# Designing a nanobody against a ketosteroid isomerase-like protein

The target is a bacterial ketosteroid isomerase-like protein: MTPEECLRQYETASRNHDLDALLELIHDDAVYWFSNGTSHVGKPAIARAIRHNFETIEGEDYRILDPCWLIENDGCAVCTYRYEWAGKINGESMSGAGRGTCVMQRRGESWMVVHEHLSQGPAS

The starting nanobody, numbered sequentially along its chain: QVQLVESGGGLVQVGGSLRLSCVVSGSSVDLPFMGWYRQAPGKRREMVADISSPRGNVYAGSVKGRFTISRDNAKKTSYLQMNNVKPEDTGVYYCRLYDEESYWGQGTQVTVSS

Structure prediction before any mutation:
């Protein structure tokens, strides 16, 4: 599995709200910084945050766009990307966009996300 | 023991502003899963604002652009700034902390009068 393939599996699991599939791609000691300014340290905390998001947004379409691989070597991969989402909250259509940084560490023949840093898109 | 205490409710005139506060005790986390809900008489409790989403802060359509959720981690406090209030904003407002379980405050009454 390449880092790009791992990123696309992450995207697909996020779009499908497949928490089990997502958690298999996340390192036990990962650190996530969400675009709402919250910090989630360790896989149990990250899982709770993602589960809450999946319960809040119905019918979500989530896309990772324009990945740029800043580092890609045998043990470490780092990319930046844009994301877009659309879904329903309380029956009302909502959408948004932002940017992300993803840090991955190689684990055997796979890759694991060790850090995700999200921000909302450019203010203007 | 996690405890949530809402404050800042009261009587407010149509078009006015009010700021609700929710102080959390007994939690060691950075308030990652905070929300505000409200219940009007005879209606179900509904989500008003949520700060837990990785997609940013989210709002019910009826309050979007008028209400703002925020937090102060040093004070373990979440805020709901209510601007340009309308009669339909009348109700009991609850804060929610979601961890492994949901924790609710006792609620604070907001009454919008003309």

Every structure and outcome here is a model's prediction, and none has been checked by experiment.

## CDR2 and the target's aromatic residues

Step 1 is R55Q+G56S — predicted call: worse. In the starting template, CDR2's R55 lies against the target's Y62 and W85 and forms a salt bridge with target E60, while G56's backbone hydrogen-bonds to target S35. The mutant has no reliable pose. Lost charge and lost glycine flexibility are both plausible causes.

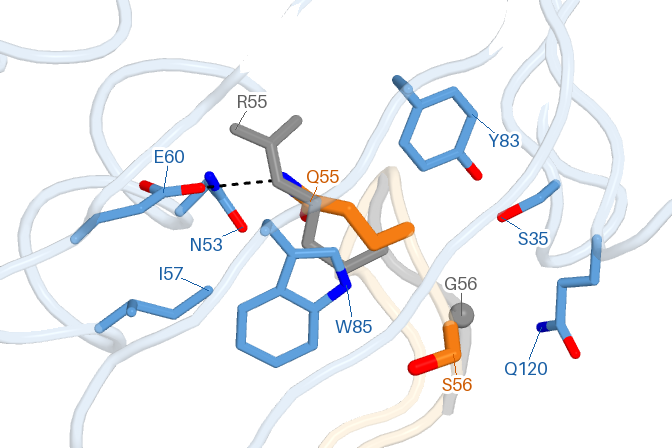
R55Q+G56S near target S35, E60 and W85, with old side chains gray, new ones orange and target residues blue. The close-ups each come from a single predicted structure, whose polar contacts are dashed; the discussion ignores those that don't recur across predictions.

Step 2: were the binder to take on F33R+R55L, the predicted result would be a loss of binding. Again the model cannot place it confidently. Arginine puts a positive charge where CDR1's F33 meets target H40, R48 and A49, and leucine has no polar tip for target E60. Either could be responsible.

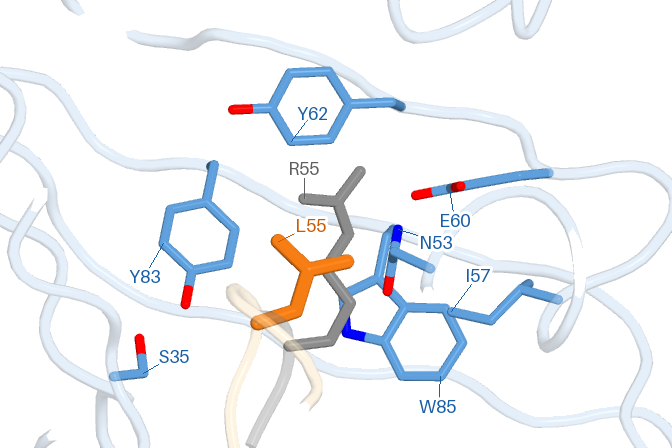
R55L beside target E60, Y62 and W85.

In step 3, the model says P54A+Y59N leaves the interface intact. Alanine keeps proline's contact with target F34 but loses target N53. Binder position 59 only grazes target M94 with either side chain. With nothing gained, the template stays.

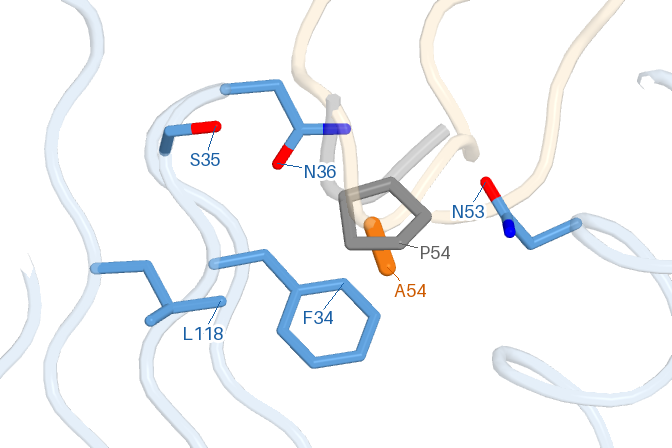
P54A beside target F34 and N53.

Step 4 is P54L+Y98D — predicted call: better. L54 keeps target F34 and N53, reaches target I50, and offers N53 a backbone hydrogen bond, which proline, lacking an amide hydrogen, cannot donate. In CDR3, D98 adds a hydrogen bond to target H52, where tyrosine only packed, although it sits near the like-charged target E55. Both mutations may help, and both enter the template.

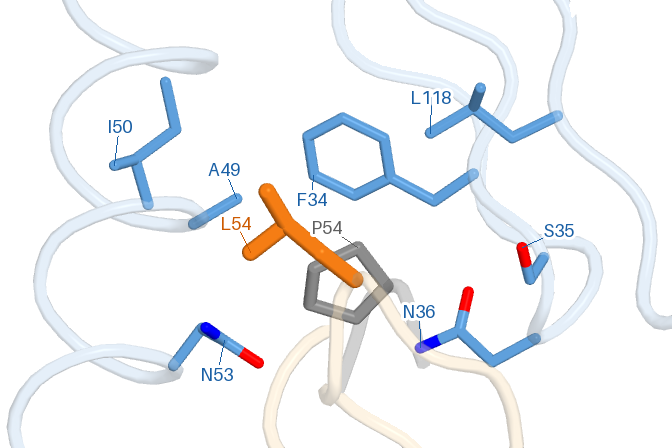
P54L among target F34, I50 and N53.

Step 5: with I51S+R55Y, the expected result would be about the same binding. Binder position 51 keeps its backbone bond to target N36. Y55 swaps the salt bridge with target E60 for a hydrogen bond and extends its packing to target I57 and Y83, while hydrogen bonds elsewhere come and go. A positive charge at 55 thus seems dispensable if a large side chain with a polar tip replaces it. The template is unchanged.

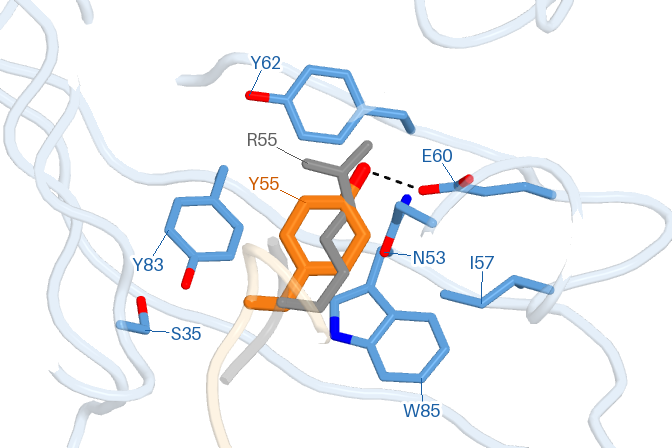
R55Y among target I57, E60, Y62, Y83 and W85.

In step 6, the model says S53G+G56F greatly weakens the interface. No dependable pose emerges. Glycine removes S53's hydrogen bond to target N53, and phenylalanine adds bulk where G56 skims target S35, N36 and Q120. Crowding or an altered loop shape could explain the loss.

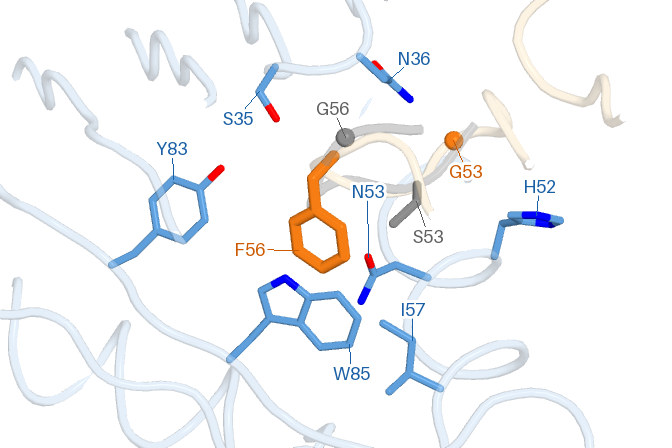
S53G+G56F near target S35, N36 and N53.

## The CDR2 loop and CDR3's acidic residues

Step 7 is S52L+S53L+E100D+S102D — predicted call: better. Binder position 52 moves from target H52 to T56 and I57, and L53 trades serine's hydrogen bond for packing against target F34. D100 forms a salt bridge with target R51, whereas E100 had no lasting partner; position 102 has none before or after. Several hydrogen bonds disappear, so nonpolar burial and the new charge pair presumably outweigh them. All four mutations are carried forward.

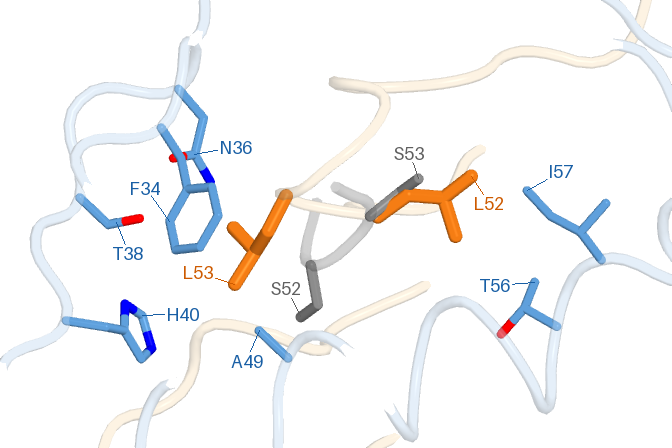
S52L+S53L near target F34, T56 and I57.

Step 8: were the binder to adopt I51Q+L54V, the prediction would be a large loss of binding. The backbone bond at binder position 51 switches from target H52 to N36. V54 keeps target F34 and gains L118 and backbone bonds to S35 and Y83, but gives up leucine's contacts with target Y32, I50 and N53. The shorter branch may fill this hydrophobic pocket poorly, though Q51 could share the blame.

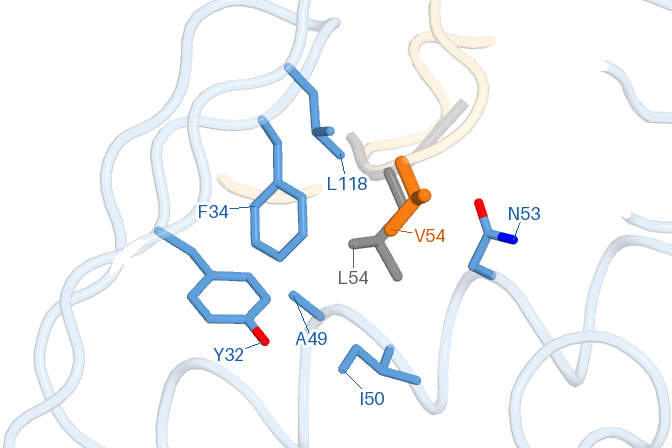
L54V among target Y32, F34, I50 and L118.

In step 9, the model says L52M+D100E sharply weakens the interface. Methionine keeps target T56 but leaves I57 for H52 and N53. Glutamate, one carbon longer than aspartate, loses the salt bridge to target R51. Even conservative mutations can evidently disturb a fit.

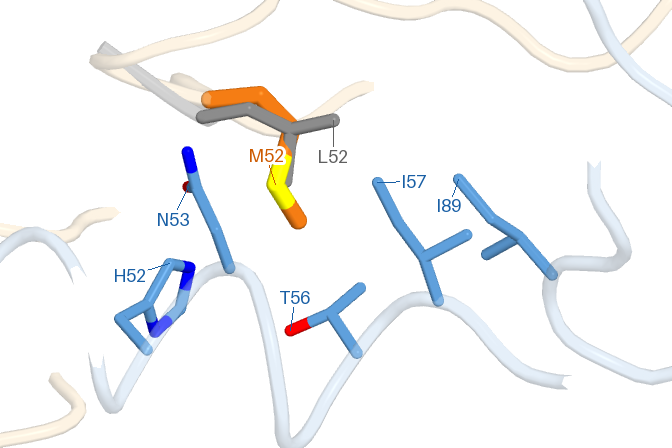
L52M near target H52, N53, T56 and I57.

## CDR1 and the neighbouring CDR2 contacts

Step 10 is P32N+N57D — predicted call: far better. The binder's P32 only brushes target H40, whereas asparagine's amide hydrogen-bonds to target N36. Binder position 57 keeps its backbone bond to target Q120. Meanwhile F33 gains packing on target H40, and D98 a backbone bond to target R48. CDR1 may be seated better, but an effect of D57's charge cannot be excluded. This becomes the template.

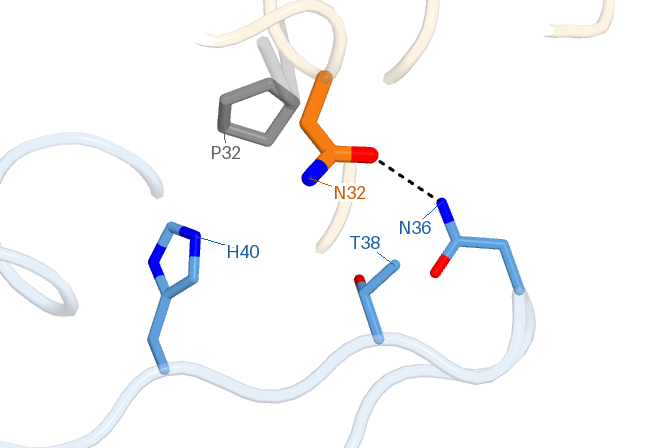
P32N near target N36, T38 and H40.

Step 11: with S28D+N32D+L54A+D98E, the expected result would be much weaker binding. Binder position 28 stays out of steady contact. D32 leaves target N36 for T38 and H40, and E98 keeps target H52 but loses the backbone bond to target R48. A54 retains only target F34, abandoning Y32 and I50. Alanine was tolerated in place of proline, but here it probably leaves space that leucine filled, one of several possible costs.

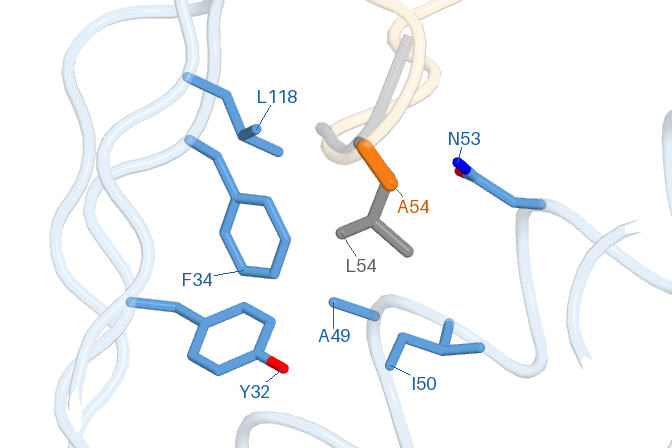
L54A near target Y32, F34 and I50.

In step 12, the model says V58L+Y59N weakens the interface considerably. V58 nestles against target W85 and I89, but leucine only grazes I89, and N59 drifts from target M94. The binder's framework residue M47 also loses target I89 and M94, and N32 loses target N36. Since Y59N was tolerated in step 3, V58L is the likelier cause, although the template has changed since then.

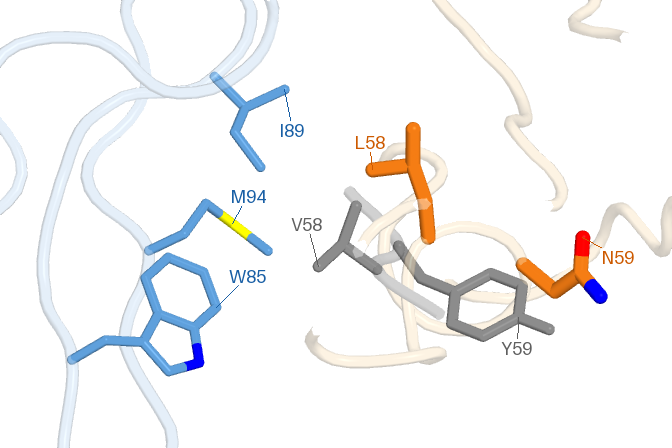
V58L+Y59N near target W85, I89 and M94.

## Position 33 and the target's helix

Step 13 is F33D+L52I — predicted call: far worse. The binder's F33 covers target H40 and the helix residues R48, A49 and H52. Aspartate hydrogen-bonds to H52 but abandons the rest. I52 leaves target T56 and I57 for I89, and the binder's N32 and D50 lose their hydrogen bonds. New polar contacts apparently cannot repay these combined losses.

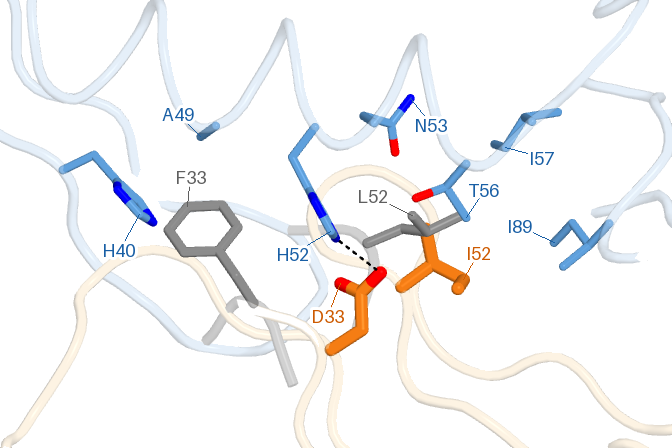
F33D+L52I near target H40, A49, H52, T56, I57 and I89.

Step 14: were the binder to take on D30V+F33L+G56L+Y59D, the predicted result would be a steep loss of binding. V30 loses aspartate's light touch on target H40 and R48, and L33 holds the helix but not H40. L56 reaches target W85, while D59 still just brushes target M94. The pose shifts, pulling N32 from target N36 and M47 from target I89 and M94. Bulk at 56 may push the binder aside, but no mutation is isolated.

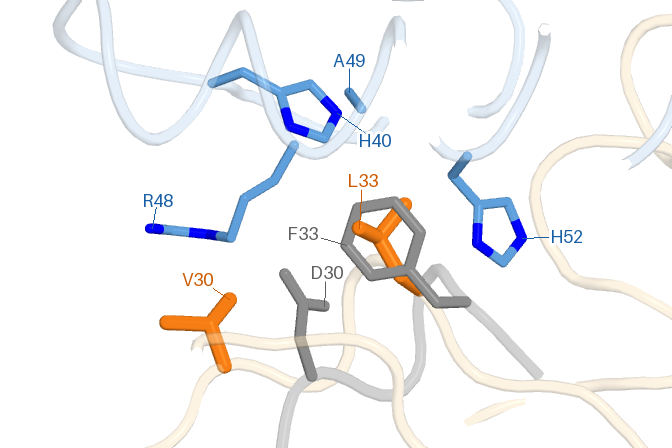
D30V+F33L near target H40, R48, A49 and H52.

In step 15, the model says F33Y+Y59F strengthens the interface. Y33 preserves the ring's packing on target R48, A49 and H52 and adds hydrogen bonds to target H40 and the backbone of A49. The binder's L53 also gains target H40. F59 remains peripheral, so the new hydroxyl at 33 is the likelier source of the gain. Both mutations join the template.

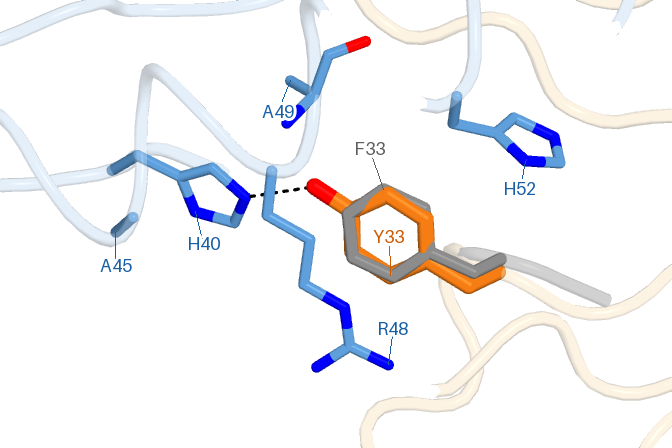
F33Y among target H40, R48, A49 and H52.

Step 16 is Y33F+L54I — predicted call: far worse. Removing the hydroxyl erases the bonds to target H40 and A49. I54 keeps target F34 and I50 and picks up N53, but loses Y32 and A49; binder N32 also loses target N36. Because phenylalanine served in earlier templates, the size of the drop suggests that isoleucine contributes, perhaps because, like valine, it branches close to the backbone.

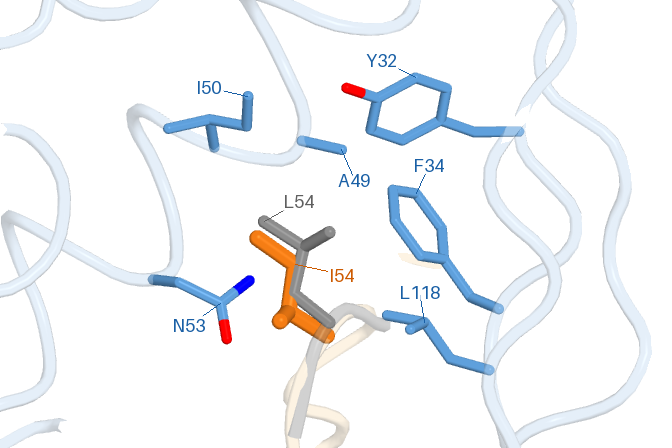
L54I among target Y32, F34, A49, I50 and N53.

## The interface as a whole

The best design is the template from step 15, predicted to bind far better than the start and with a confidently modelled interface: QVQLVESGGGLVQVGGSLRLSCVVSGSSVDLNYMGWYRQAPGKRREMVADILLLRGDVFAGSVKGRFTISRDNAKKTSYLQMNNVKPEDTGVYYCRLDDDEDYWGQGTQVTVSS

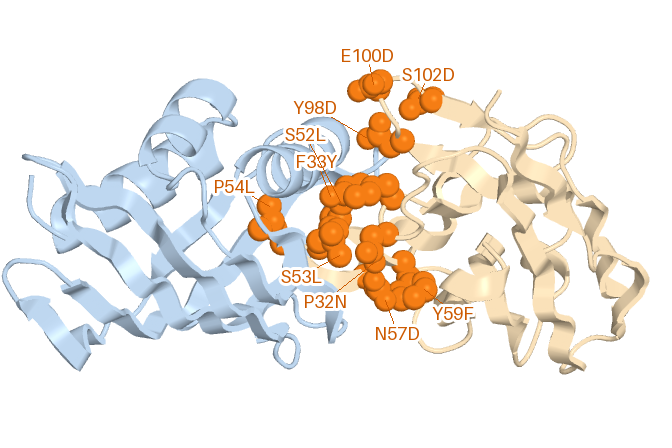
The final complex, with the target pale blue, the binder pale orange and side chains that differ from the start as orange spheres.

The predictions favor a hydrophobic CDR2 core: L52 against target T56 and I57, L53 against target F34, H40 and A49, and L54 among target Y32, F34, A49 and I50. Binder position 55 seems to need a large, polar-tipped residue, arginine or tyrosine, to cover target Y62 and W85 and reach E60. The binder's V58 and M47 supply nonpolar packing around target I89.

Around that core, they favor well-placed polar groups: N32 for target N36, Y33 for target H40 and the helix, D50 and D98 for target H52, and D99 for target R48. D100's salt bridge is less certain, as it is not among the final contacts.

They disfavor replacing the leucines at 52 and 54, even with similar residues, losing the aromatic ring at 33, or enlarging G56 or V58. These mutations all came in combinations, so each warning is an inference.